An asparagine at the start of a proline-rich loop sits beside an exposed sheet in the target, an Activator of Hsp90 ATPase homologue 1/2-like C-terminal domain-containing protein.

Target sequence: MAQTTHAGPATRAPQLRYVRTLNCAADRLWNLITTPDLLSGWLGSTVLSDTQYGGFLVATGPRTQQTGIVTTCEPPHYFQAAFNDPPHHPTTVLVDVVPAQDGSHLILTQAGIHASRVADYDTFWTAALDRLERAASDQVAVSRADDA

Starting minibinder, 94 residues: FNDPGVTVEQEDDKVTFTIELEEGELVQGVVESEDVIISVMAFVKDDKVYVLVSVNEKDVRFFVFPIAEKSVRIEVEVRKRKNGYDVDVKVERR

Structure prediction before any mutation:
């Protein structure tokens, strides 16, 4: 008999949600999230086995590596994965890519986080998304290399 | 902590997860003992079952199996060795 798992609303598990405006087209943002070499540039050391449903992800995490399974991938705008967080329930990371007139928006949500882990994940994602913002701007910066 | 559909049997040198799940489901089983945490996640999509086995967040194994049905039963056996762990995954028809 195993312990019962919970994801109930009575003491709702914390979530983190980020909305970032990025200086790149939505297609480029999607590539930054789903192309292993590009993903590794901002998330950290990353192995992504597949760009389809059921792909395995091993990546830098807040304390050690984090591992997960991609459960939904709807190119070019939506990605969802379940991540190990033992001994706690897995968390879910949801990513929306939204086109904008002058760039794109990223909406990243991590749901089901154990309360003891929230600060570590927040520190991790804040730093990673700051790197993503810089990576998104590099294409623009490269186009204007003579300006710098 | 185990999701519905997951049964765990523990013995001296072996942990066995028995997992039943259907298309679109992701389930997890976790066993925690004095110095070991074993996590199994399983996910069924598009006639395949994906299994991720993690021992102490360091020893990570991935398995993918084709399946004929939208519902599947799998067994994951993790056996302690002197220098690590053996992981065996079997997929059965329900």
């Amino acid at each position: 008999m195993a312990q019962t798992t919970h994801a109930g609303p009575a003491t709702r598990a914390p979530q983190l949600r980020y909305v970032r405006t990025l200086n790149c087209a939505a297609d480029r943002l999607w590539n930054l999230i789903t192309t292993p070499d590009l993903l590794s540039g901002w998330l950290g050391s990353t192995v992504l086995s597949d760009t389809q449903y059921g792909g395995f992800l091993v990546a830098t995490g807040p304390r050690t590596q984090q591992t997960g399974i991609v459960t939904t991938c709807e190119p070019p705008h939506y990605f969802q994965a379940a991540f190990n967080d033992p001994p706690h329930h897995p968390t879910t990371v949801l990513v929306d890519v939204v086109p904008a007139q002058d760039g794109s928006h990223l909406i990243l949500t991590q749901a089901g986080i154990h309360a003891s882990r929230v600060a570590d994940y927040d520190t991790f994602w804040t730093a990673a998304l700051d790197r993503l913002e810089r990576a998104a701007s590099d294409q623009v910066a490269v186009s204007r290399a003579d300006d710098a | 902590f185990n999701d519905p559909g997951v049964t765990v049997e523990q013995e001296d040198d072996k942990v066995t997860f028995t997992i039943e799940l259907e298309e679109g489901e992701l389930v997890q089983g976790v066993v925690e003992s004095e110095d070991v945490i074993i996590s199994v996640m399983a996910f069924v999509k598009d006639d395949k079952v994906y299994v991720l086995v993690s021992v102490n967040e360091k020893d990570v194994r991935f398995f993918v199996f084709p399946i004929a049905e939208k519902s599947v039963r799998i067994e994951v056996e993790v056996r302690k060795r002197k220098n690590g762990y053996d992981v065996d995954v079997k997929v059965e028809r329900r």

That asparagine, N84, initially hydrogen-bonds to binder Q28 and S39. All structures and outcomes here are computed, not measured. Each variant adds mutations to the parent sequence, the best binder so far, and replaces it only by improving on it.

Q: Suppose I37L+M41R were present. Would the binder become poorer?

A: Yes, far poorer by prediction, with no reliable pose. On binder strand 4, I37 only grazes target P86, but M41 nestles among target I69, A82, N84 and P90. Burying a charge there is probably costly, though neither mutation is tested alone.

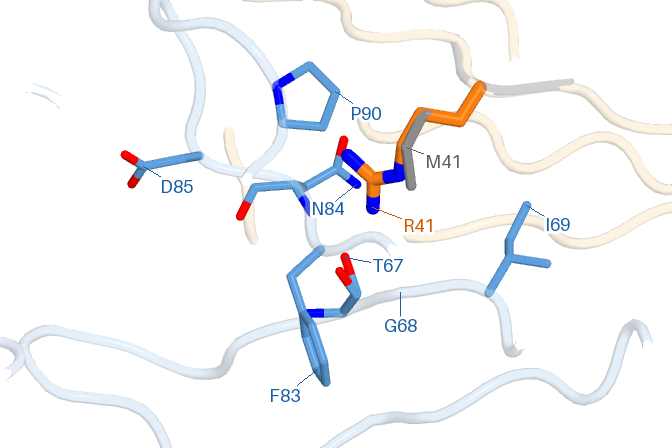
M41R overlaid on the parent pose, with the old side chain gray, the new one orange, and target residues including I69, N84 and P90 blue. Dashes in these pictures mark polar contacts in a single prediction; the text follows the consensus of the predictions, so the two can differ.

Q: Would L26M disrupt binding?

A: Yes, predicted binding is badly disrupted. Binder L26, on strand 3, rests against target A82, and the variant finds no convincing placement. A longer, more flexible methionine may fit this spot less well than branched leucine.

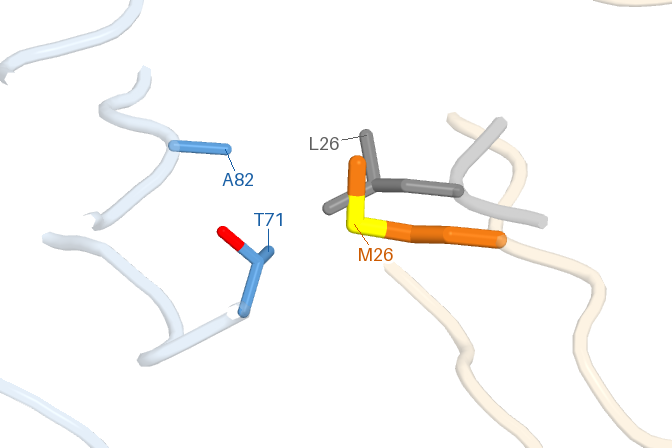
L26M beside target T71 and A82.

Q: Does F1N strengthen the binder's hold?

A: Yes, greatly in the model, and it joins the parent sequence. The binder's terminal phenylalanine skims target P87, H88 and H89, while asparagine skims only P87. These faint contacts do not explain the gain.

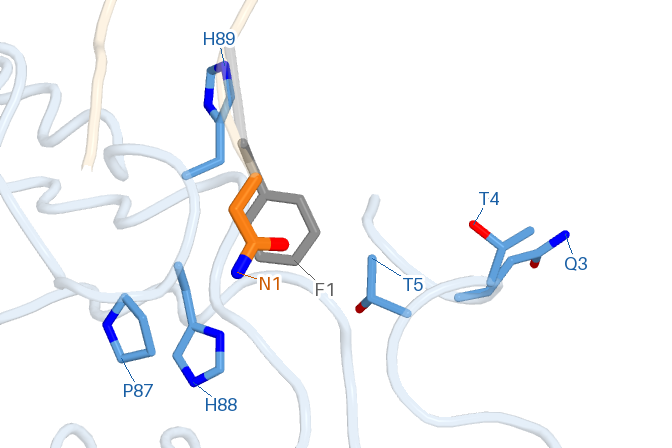
F1N near target P87, H88 and H89.

Q: Would S39F+L52E likely compromise the hold?

A: Yes, severely by prediction, leaving no dependable pose. Phenylalanine cannot make binder S39's hydrogen bond to target N84, and glutamate puts charge where L52, on strand 5, covers target F56, T67, G68 and I69. Either could be responsible.

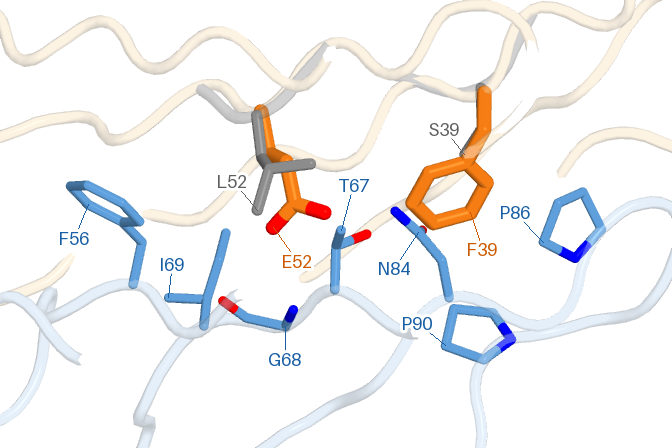
S39F+L52E overlaid on the parent pose, near target F56, T67, I69 and N84.

Q: Suppose S39D were present. Would binding suffer?

A: Yes, it is predicted to be far poorer, and no clear pose emerges. Both replacements for binder S39 are larger than serine, suggesting that the space beside target N84 suits a small, neutral side chain.

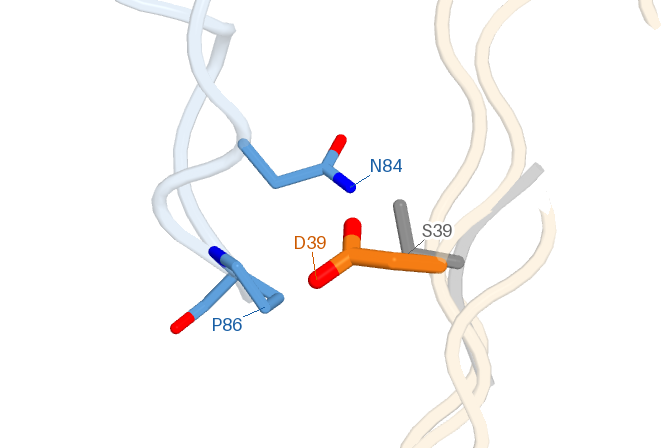
S39D overlaid on the parent pose, beside target N84 and P86.

Q: Would L26K+K58P disrupt binding?

A: Yes, modelled binding is heavily disrupted and the placement becomes uncertain. Lysine brings charge to the nonpolar contact with target A82. Binder K58 only brushes target Q65, but proline could distort strand 6. The two effects cannot be separated.

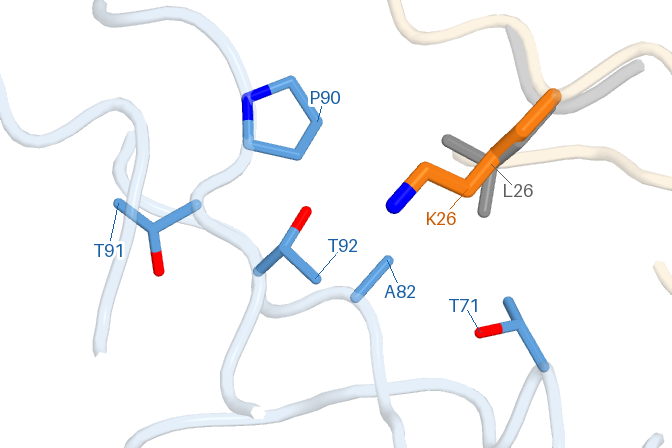
L26K overlaid on the parent pose, near target T71, A82 and P90.

Q: Does E57K strengthen the hold?

A: Yes, predicted binding strengthens, and the mutation is kept. In a binder loop, E57 forms a salt bridge with target R63 and touches T64. Lysine gives up both, retaining the P86 contact and the backbone hydrogen bond to Q65. Binder Q28 gains a hydrogen bond to target H88's backbone, while S39 loses its bond to N84. This mixed exchange offers no single explanation.

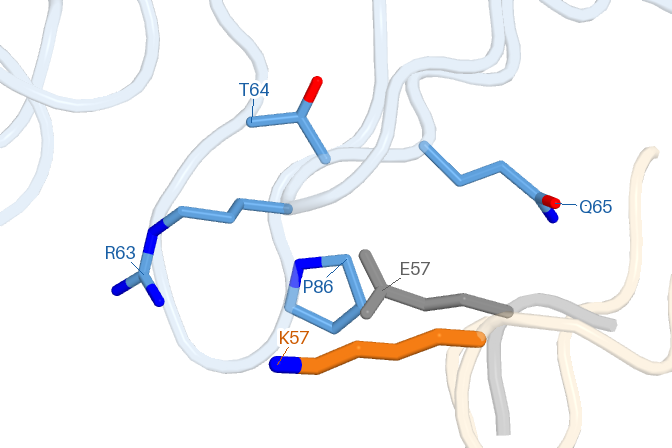
E57K with target R63, T64, Q65 and P86.

Q: Would K58S likely compromise the hold?

A: Unlikely; the predicted hold stays about the same. Lysine and serine both scarcely reach target Q65, so there seems little to lose.

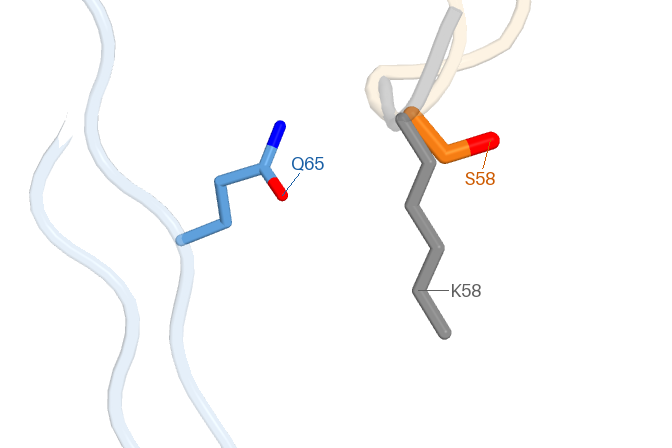
K58S beside target Q65.

Q: Suppose S54E were present. Would the binder become poorer?

A: No, it is predicted to be about as good. On binder strand 5, serine hardly reaches target N84, whereas glutamate hydrogen-bonds to T67 and N84. Binder S39 regains its N84 bond, and K57 bonds to target P86's backbone. The cost of stripping water from glutamate may cancel these gains.

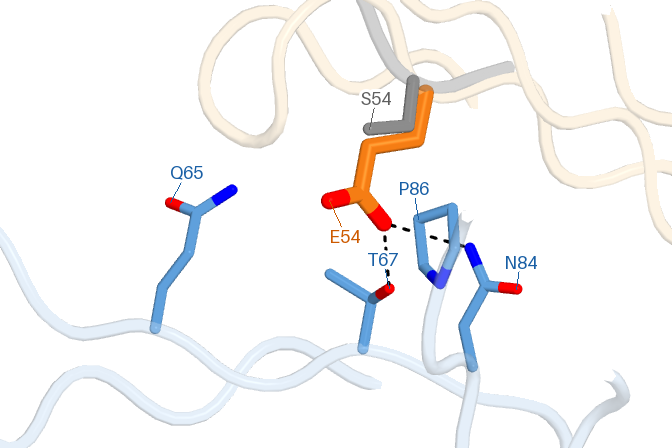
S54E among target Q65, T67, N84 and P86.

Q: Would L52V+F62I disrupt binding?

A: Yes, predicted binding weakens. Valine keeps target T67 and I69 but loses F56 and G68. Binder F62 spans target L48, F56, V58 and T67, while isoleucine reaches only L57 and T67. The smaller side chains probably cover this hydrophobic patch less well. Binder K57 also nears the like-charged target R117.

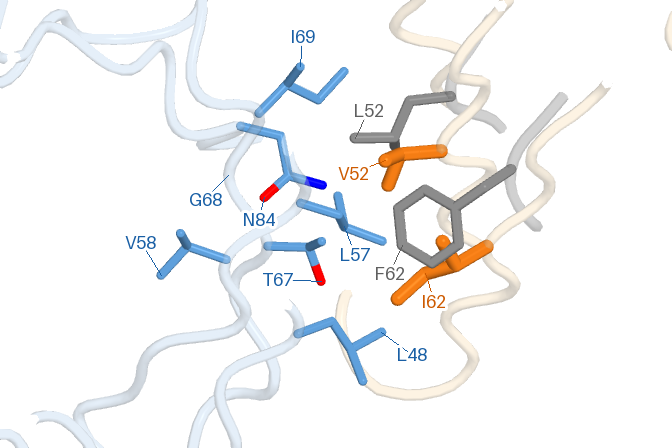
L52V+F62I against target L48, L57, V58, T67 and I69.

Q: Does L52Q+K58Y strengthen the hold?

A: No, computed binding stays roughly where it was. Glutamine trades packing against target F56 and I69 for hydrogen bonds to T67 and the G68 backbone, and tyrosine leans on Q65. Elsewhere, binder F62 gains target V47, I37 loses target P86, and K57 approaches target R117. Gains and losses seem to balance.

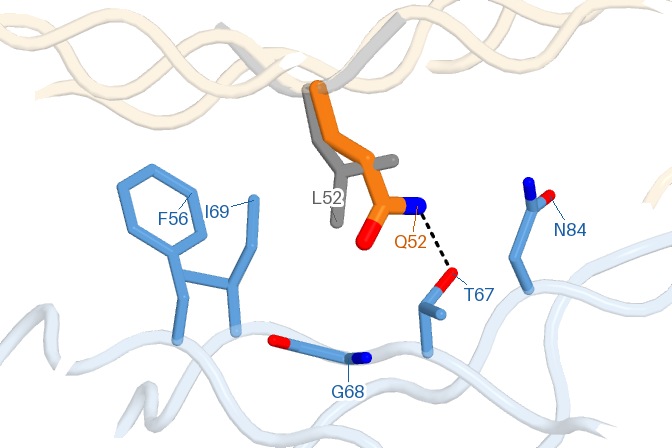
L52Q facing target F56, T67, G68 and I69.

Q: Would L52H+K57L likely compromise the hold?

A: Yes, a large loss is predicted. Histidine keeps leucine's contacts and adds a hydrogen bond to target G68's backbone. Binder L57 touches target T64 and P86 but lacks the backbone bond to Q65. That loss, or burial of a polar ring, may be responsible.

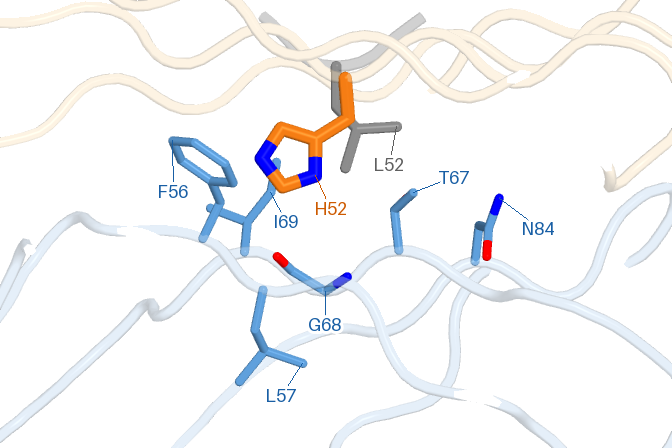
L52H amid target F56, T67, G68 and I69.

Q: Suppose L52E+N83D were present. Would binding suffer?

A: No, predicted binding improves, and both mutations enter the parent sequence. Glutamate gives up target F56, G68 and I69, stays against T67, and hydrogen-bonds to T67 and N84. Binder Q28 and S39 also regain bonds to N84, although K57 nears target R117. This polar network may help, but the mutations are not separated, even though binder position 83 makes no lasting contact. The result also points toward S39F as the likelier problem in S39F+L52E.

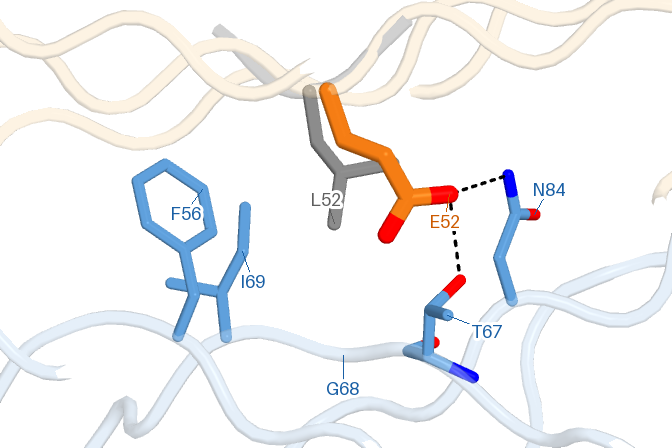
L52E with target F56, T67 and N84.

Q: Would E32D disrupt binding?

A: No, modelled binding looks undisturbed. Either acid on binder strand 3 lies against target P87, so length seems to matter little.

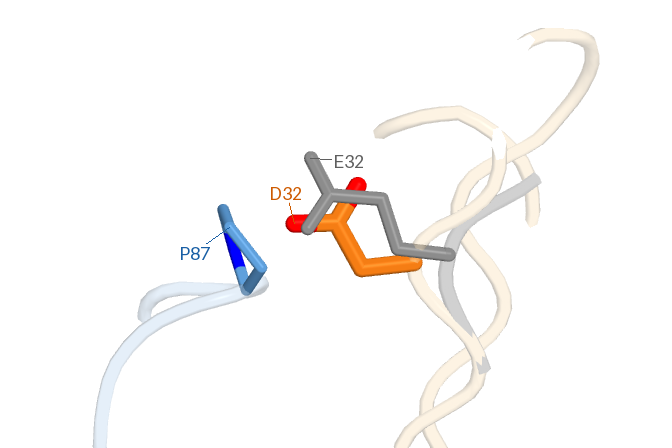
E32D beside target P87.

Q: Does Q10V+E52L strengthen the hold?

A: No, predicted binding is about unchanged. Binder position 10 has no lasting contact either way. Leucine recovers target F56, G68 and I69 but forfeits glutamate's hydrogen bonds. Binder Q28 loses its N84 bond, and K57 moves away from target R117. Packing and hydrogen bonding appear comparable here, which cautions against crediting E52 alone for the earlier gain.

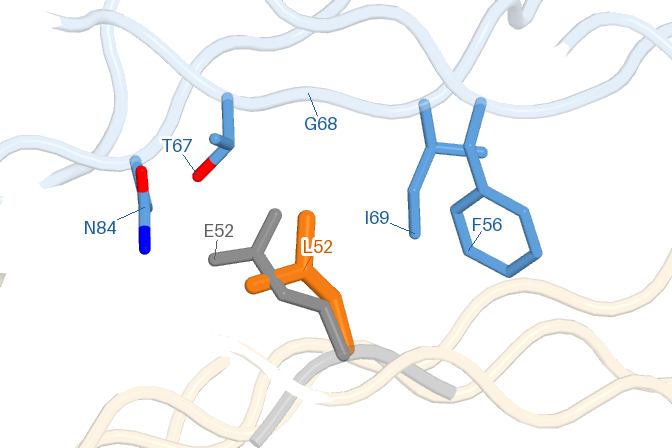
E52L against target F56, T67, G68, I69 and N84.

The best design carries F1N+L52E+E57K+N83D and is predicted to bind far better than the start, with a confidently modelled interface.

Final sequence: NNDPGVTVEQEDDKVTFTIELEEGELVQGVVESEDVIISVMAFVKDDKVYVEVSVNKKDVRFFVFPIAEKSVRIEVEVRKRKDGYDVDVKVERR

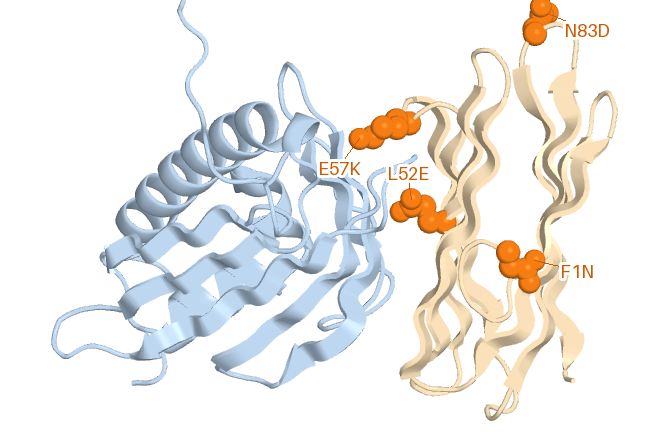
The final complex, with the target pale blue, the binder pale orange, and side chains changed from the start as orange spheres.

The predictions favor a binder that covers the target's sheet with hydrophobic side chains: L26 and M41 around target A82, F43 on target I69, and Y50, F62 and V64 around target F56. Beside these, they favor polar Q28 and small, neutral S39 facing target N84. Binder position 52 accommodates leucine, glutamate or glutamine, while asparagine is preferred over phenylalanine at position 1, and lysine over glutamate at 57.

They disfavor methionine at binder position 26 and aspartate at 39. Paired mutations suggest, less firmly, avoiding positive charge at 26 or 41, bulk at 39, proline at 58, smaller hydrophobes at 52 and 62, and L52H with K57L. Extra hydrogen bonds alone do not ensure stronger predicted binding.